User: The target is an MmcQ/YjbR family DNA-binding protein from Prevotella: MNIEDLRSFFLSLSGNVVEKFPFQQFKTARNALAFYTGGHIFCYSDINELRHVTVKYRKEDMSASLEEYDCLELPYYGNLKYWIGTDATRAEMALLKRLITDSFRLTGKKK
The starting design is a nanobody: QVQLQESGGGLVQPGGSLRLSCAASGTTLSLSEWGWYRQAPGKERELVASISRGGTPDYAESVEGRFTISRDNVKNTLYLQMNSLKPEDTAMYYCRDLFDPSWGQGTQVTVSS

Structure prediction before any mutation:
């Protein structure tokens, strides 16, 4: 999957999905493209390293999922308690889309 | 529930120094990336300093060399040492997990002669 396919999928989730580069002023994360719903990030990836797609995840499932799925990993950035990384070169497309959709729904329920 | 309490702001003269503190509860600072944001009147909040999970700092160009971010994992507290303060540093300062939208009340820094 390339960045254009991912971007199209993110935007199809809702007309209110917004994309930004929230760390452009910094050296280490300046190319991180983040996707927002309701002012909250639900997914991000570095545009120069699209292999790593990071999403919100239920903390109670984190350890078991990291052991069970070899395409899931600790995130490059983000709170280890709430964020999980995916290796987009190993993850099946259906799994990746479900992870992104689940993160979108989890984030949309925050008040 | 995540709670963030910023403190240490105040009124200082140009060239002065302040040390900001952010006491966090309901979260563990060492598990995430944290940063200091500031918001001047009429402007958007901007991220000025960050610290990685491993303790590596990064800075916006406008504050590099003058500000130092640090973290005390035992106290679960984030700090911003601000030296050589300028009038353009005048703003409300907030700490935040870079990927979690929780905001505290902020602490006002005013640099005026």
């Amino acid at each position: 999957m390339n960045i254009e396919d991912l971007r199209s999928f993110f935007l199809s989730l809702s007309g209110n999905v917004v994309e930004k580069f929230p760390f452009q002023q910094f050296k280490t994360a300046r190319n991180a493209l983040a996707f927002y719903t309701g002012g909250h990030i639900f997914c991000y990836s570095d545009i120069n390293e699209l292999r790593h797609v990071t999403v919100k995840y239920r903390k109670e499932d984190m350890s078991a999922s990291l052991e069970e799925y070899d395409c899931l990993e600790l995130p490059y950035y983000g709170n280890l308690k709430y964020w999980i990384g995916t290796d987009a070169t190993r993850a099946e497309m259906a799994l990746l889309k479900r992870l992104i959709t689940d993160s979108f729904r989890l984030t949309g329920k925050k008040k | 529930q995540v709670q963030l309490q910023e403190s240490g702001g105040g009124l200082v003269q140009p060239g002065g120094s302040l040390r900001l503190s952010c006491a966090a509860s309901g979260t563990t600072l060492s598990l995430s990336e944290w940063g200091w944001y500031r918001q001047a009147p009429g402007k958007e909040r901007e991220l000025v300093a960050s610290i990685s999970r491993g303790g590596t700092p990064d800075y916006a160009e406008s504050v590099e060399g003058r500000f130092t971010i640090s973290r005390d994992n035992v106290k679960n507290t984030l700090y911003l040492q601000m030296n050589s303060l300028k009038p353009e540093d005048t703003a409300m300062y907030y700490c935040r997990d870079l990927f979690d939208p929780s905001w505290g009340q902020g602490t006002q820094v005013t640099v005026s002669s």
How does it sit?

Reply: The structures and binding effects here are all computed predictions, not measurements. Numbering runs sequentially along each chain, not by an antibody scheme. In CDR3, F99 nestles among target F23, Y44, Y77, G78 and W83. CDR1 and R53 of CDR2 hold the target loop from P75 to L80, largely through backbone hydrogen bonds, while binder L47 and D58 lie against target F26.

User: Label D100Y as a gain, a loss or neutral for binding.

Reply: A large predicted loss. In CDR3, D100 has no stable target contact, yet with tyrosine there is no reliable pose. The contacts don't explain why.

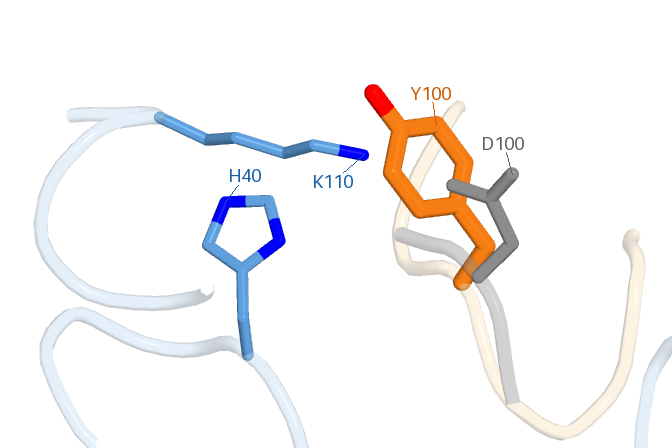
D100Y near target H40 and K110, with the old side chain gray, the new one orange and target residues blue. The close-ups each come from a single predicted structure, whose polar contacts are dashed; the text follows the consensus of the predictions, so the two can differ.

User: Does L98W compromise binding relative to the parent?

Reply: No, it's predicted to match it. This CDR3 leucine rests on target F23, and tryptophan also reaches target T28, A29 and Y77. There seems to be room for bulk but no reward, so L98 stays.

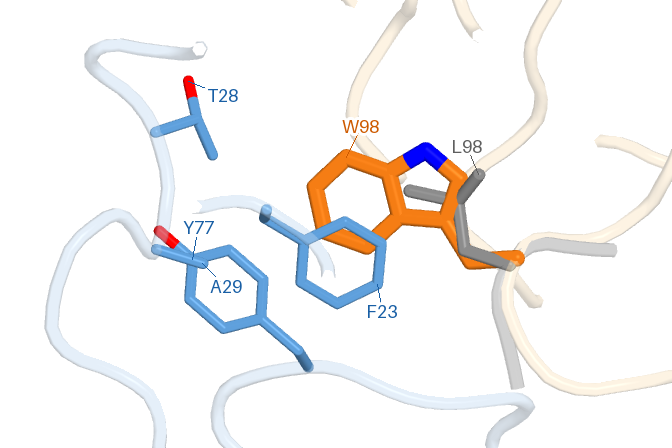
L98W with target F23, T28, A29 and Y77.

User: Would E33R hurt how the binder sticks?

Reply: Yes, it's predicted to hurt badly. E33 in CDR1 lies against target Y77 and hydrogen-bonds to the G78 backbone. Arginine, longer and oppositely charged, leaves no dependable pose and may not fit there.

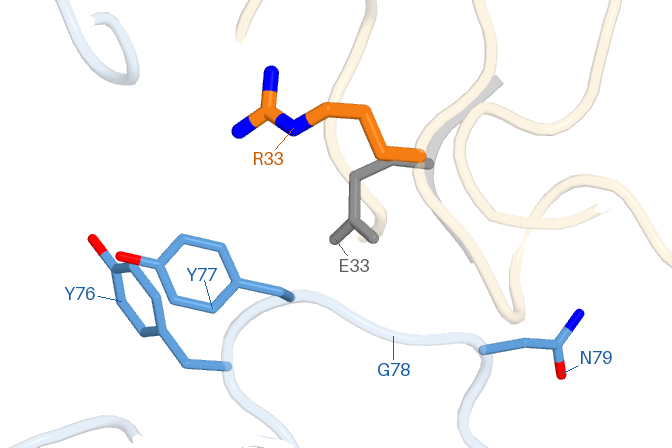
E33R with target Y76, Y77, G78 and N79.

User: Is P101S a help, a hindrance or neither?

Reply: A predicted help. In CDR3, proline only leans on target H40. Serine keeps that contact and hydrogen-bonds to the target's G39 backbone, which probably outweighs binder R53 losing its bond to the target's Y76 backbone. This mutant becomes the parent.

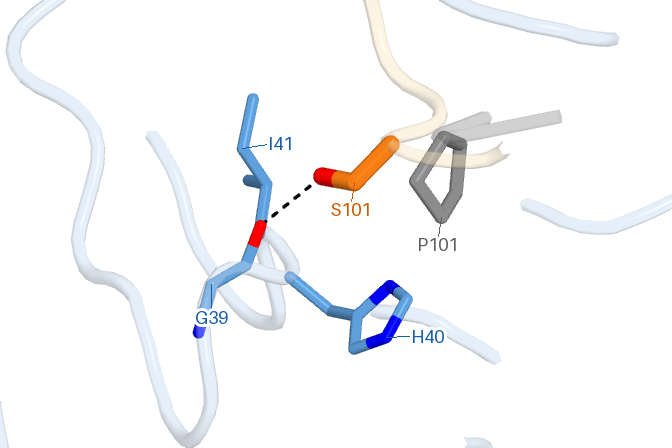
P101S with target G39, H40 and I41.

User: What would you anticipate from D58E?

Reply: Essentially no change in predicted binding. Both acids lie against target F26 and K27 and bond to the K27 backbone. The longer glutamate adds hydrogen bonds to target T28, and binder R53 regains its lost bond, to no net benefit. D58 stays.

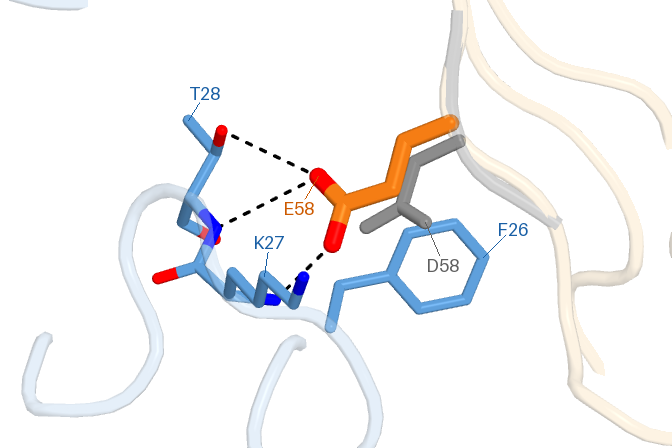
D58E with target F26, K27 and T28.

User: Is E33N a gain, a loss or neutral?

Reply: A large predicted loss. Asparagine keeps the contacts with target Y77 and G78, so the cause may lie nearby. Despite some new contacts elsewhere, binder D97 loses its hydrogen bond to target N79, while binder R53 and D58 slip off target Y77 and K27, respectively.

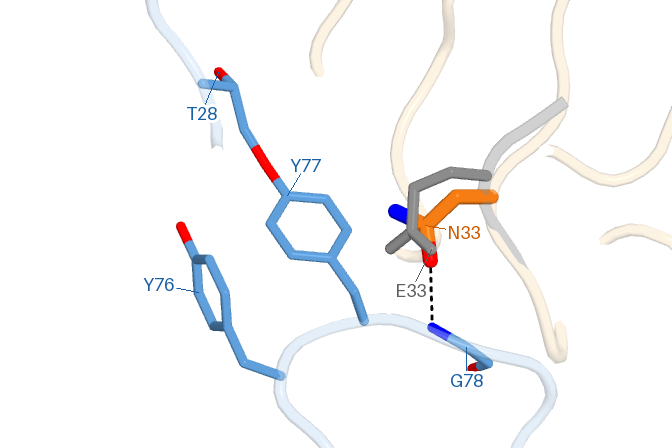
E33N with target T28, Y76, Y77 and G78.

User: Does E33Y/F99W compromise binding?

Reply: No, it's a predicted improvement, and the new parent. Y33 gives up the bond to target G78 but lies against target T28 and Y77. W99 keeps the phenylalanine's contacts and extends to target A29 and I41, and binder D58 gains a hydrogen bond to target T28. Larger rings plausibly fill this aromatic patch better, though neither mutation can be credited alone.

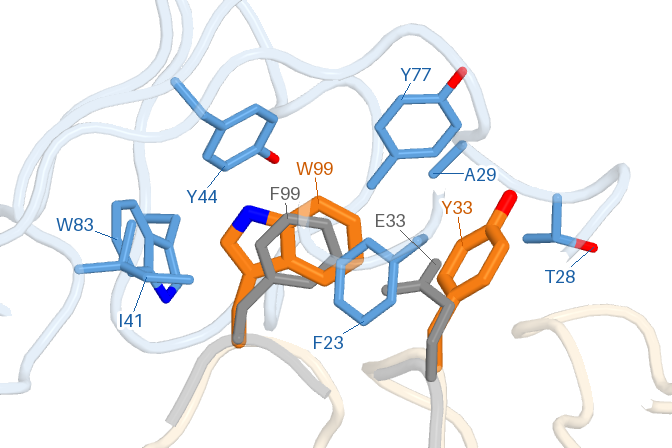
E33Y/F99W with target F23, T28, A29, I41, Y44, Y77 and W83.

User: Would S32G hurt?

Reply: Yes, it's predicted to. S32 in CDR1 sits against target N79 and hydrogen-bonds to its backbone. Glycine only grazes N79, suggesting that the small polar side chain helps secure this loop.

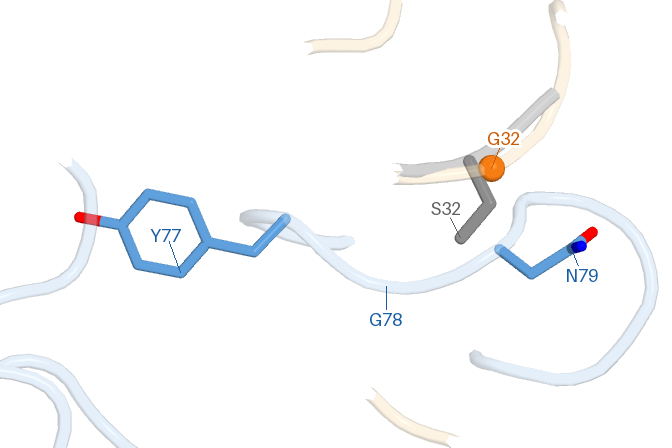
S32G with target Y77, G78 and N79.

User: What's your verdict on Y33Q?

Reply: A predicted hindrance. Tyrosine packs against target T28 and Y77, whereas glutamine just brushes them, probably for want of a broad, flat ring.

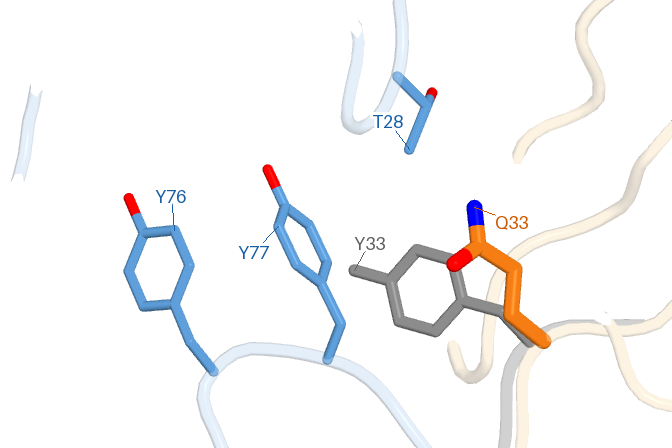
Y33Q with target T28, Y76 and Y77.

User: What would you expect from G26W?

Reply: A steep predicted decline. Binder G26 in CDR1 skims target K81 and Y82, and tryptophan only skims Y82. Further off, binder D58 loses a hydrogen bond to target T28, and binder A60 leaves target F26. The bulk may reshape CDR1 and shift the whole binder.

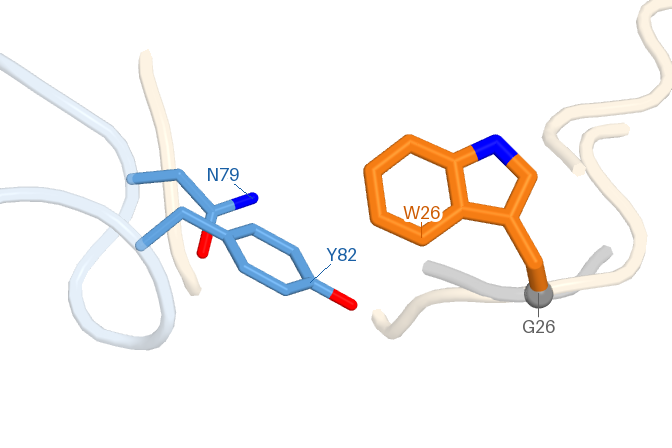
G26W with target N79 and Y82.

User: How would you label D58E on the current parent?

Reply: Neutral, by prediction. Aspartate in this CDR2 position now already bonds to target K27 and T28. Glutamate keeps those bonds but packs less against T28, so D58 remains.

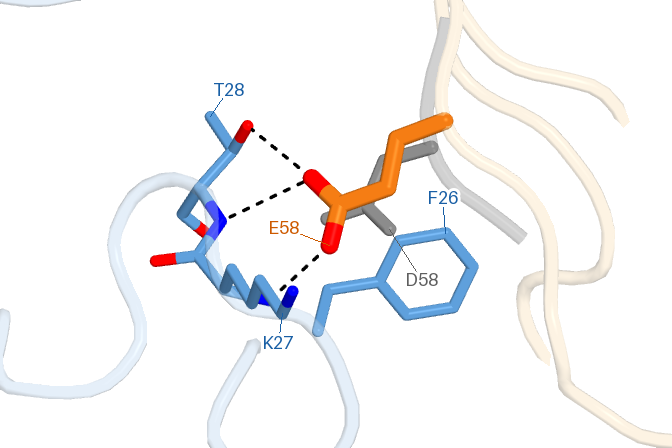
D58E with target F26, K27 and T28.

User: Does Y33T compromise binding?

Reply: Yes, severely, in the prediction. Tyrosine's packing on target T28 and Y77 gives way to no lasting contact. Threonine is probably too short to reach them.

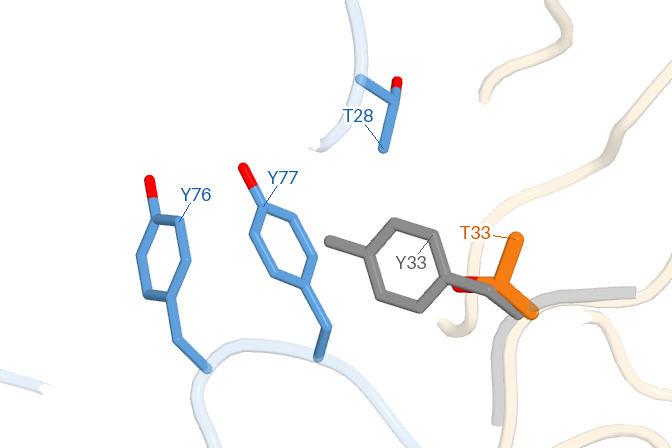
Y33T with target T28, Y76 and Y77.

User: Would L31D hurt?

Reply: No, it's predicted to help. Like leucine, aspartate in this CDR1 position rests on target L80 and shares a backbone hydrogen bond with it. It also forms a salt bridge with target K81, the likely source of the gain. This mutant is now the parent.

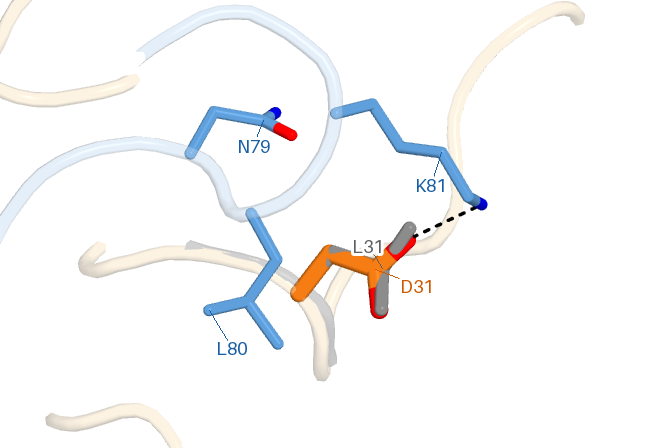
L31D with target N79, L80 and K81.

User: Is D31V/W99S a help, a hindrance or neither?

Reply: A major predicted hindrance, with no trustworthy pose. Valine cannot form the salt bridge to target K81, and serine lacks the ring that fills the pocket around target F23, Y44 and W83. Either or both could be responsible.

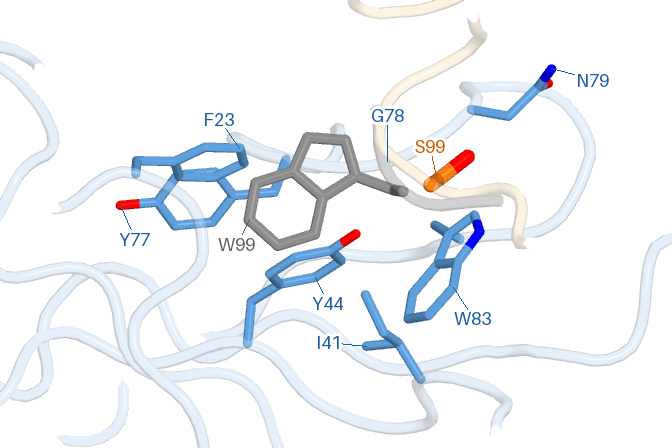
W99S with target F23, I41, Y44, Y77, G78, N79 and W83.

User: What would you anticipate from T28I in the binder?

Reply: Essentially no predicted change. Both side chains only graze target K81, so this CDR1 position seems peripheral. Threonine stays.

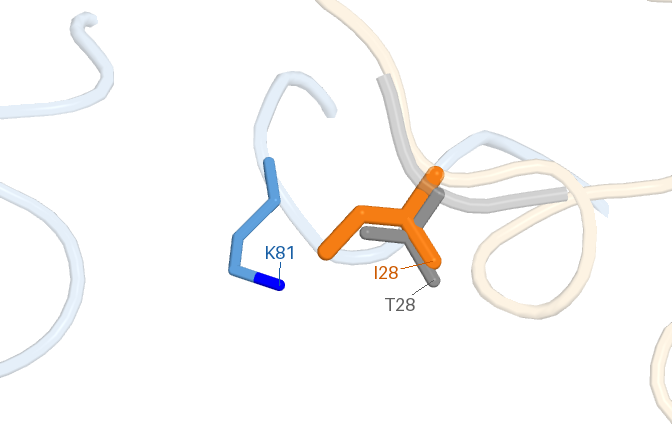
Binder T28I with target K81.

User: With D31 in place, is D58E a gain, a loss or neutral?

Reply: Predicted neutral. Glutamate again keeps the hydrogen bonds to target K27 and T28 while losing the packing on T28. Either acid seems to serve, and the parent is unchanged.

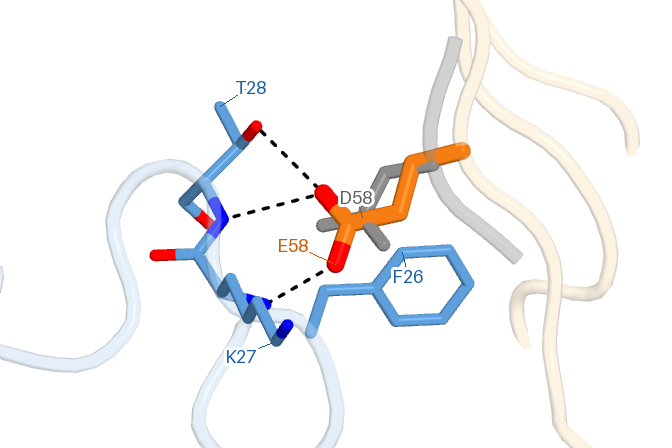
D58E with target F26, K27 and T28.

User: Does W99F/S101P compromise binding?

Reply: Yes, it's predicted to compromise it heavily. Phenylalanine touches the same target residues as tryptophan, though with a smaller ring. Proline still leans on target H40 but loses the hydrogen bonds to it and to target G39. That fits the earlier gain from P101S alone, but the share due to W99F is unknown.

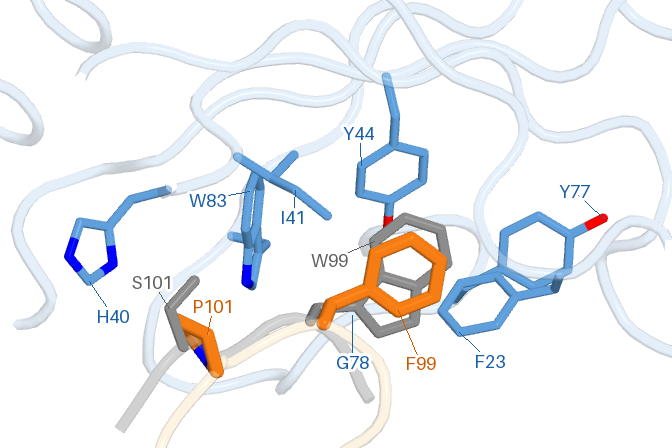
W99F/S101P with target F23, H40, I41, Y44, Y77, G78 and W83.

User: Which design comes out best overall?

Reply: The one carrying L31D/E33Y/F99W/P101S: QVQLQESGGGLVQPGGSLRLSCAASGTTLSDSYWGWYRQAPGKERELVASISRGGTPDYAESVEGRFTISRDNVKNTLYLQMNSLKPEDTAMYYCRDLWDSSWGQGTQVTVSS
Its predicted binding is far better than the starting design's, though the modelled interface is only moderately certain.

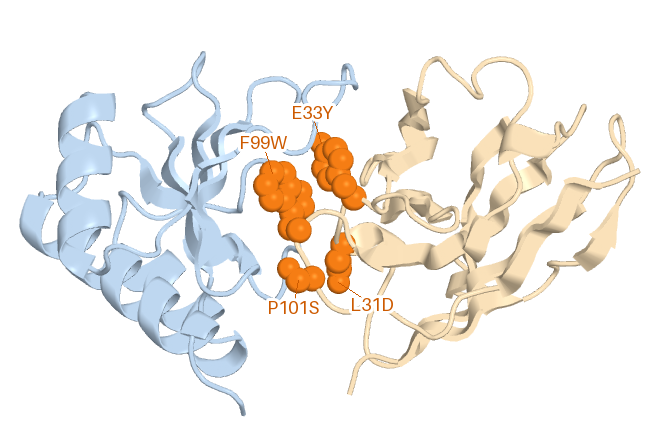
The whole final complex, with the target pale blue, the binder pale orange and side chains that differ from the start as orange spheres.

User: So what does this target want from a binder?

Reply: The predictions favor a large aromatic at binder position 99, in the pocket of target F23, I41, Y44, Y77 and W83, together with tyrosine at 33 against target T28 and Y77. Around that core they favor well-placed polar groups: aspartate at 31 for target K81, serine at 32 for target N79, serine at 101 for target G39 and H40, and either acid at 58 for target K27 and T28. Binder L47, R53 and D97 also contribute contacts, but no substitutes are tested.

In the binder, they argue against arginine, asparagine, glutamine or threonine at 33, glycine at 32, proline at 101, tryptophan at 26, tyrosine at 100 and the D31V/W99S pair. Extra contacts alone, as with tryptophan at 98, need not improve predicted binding.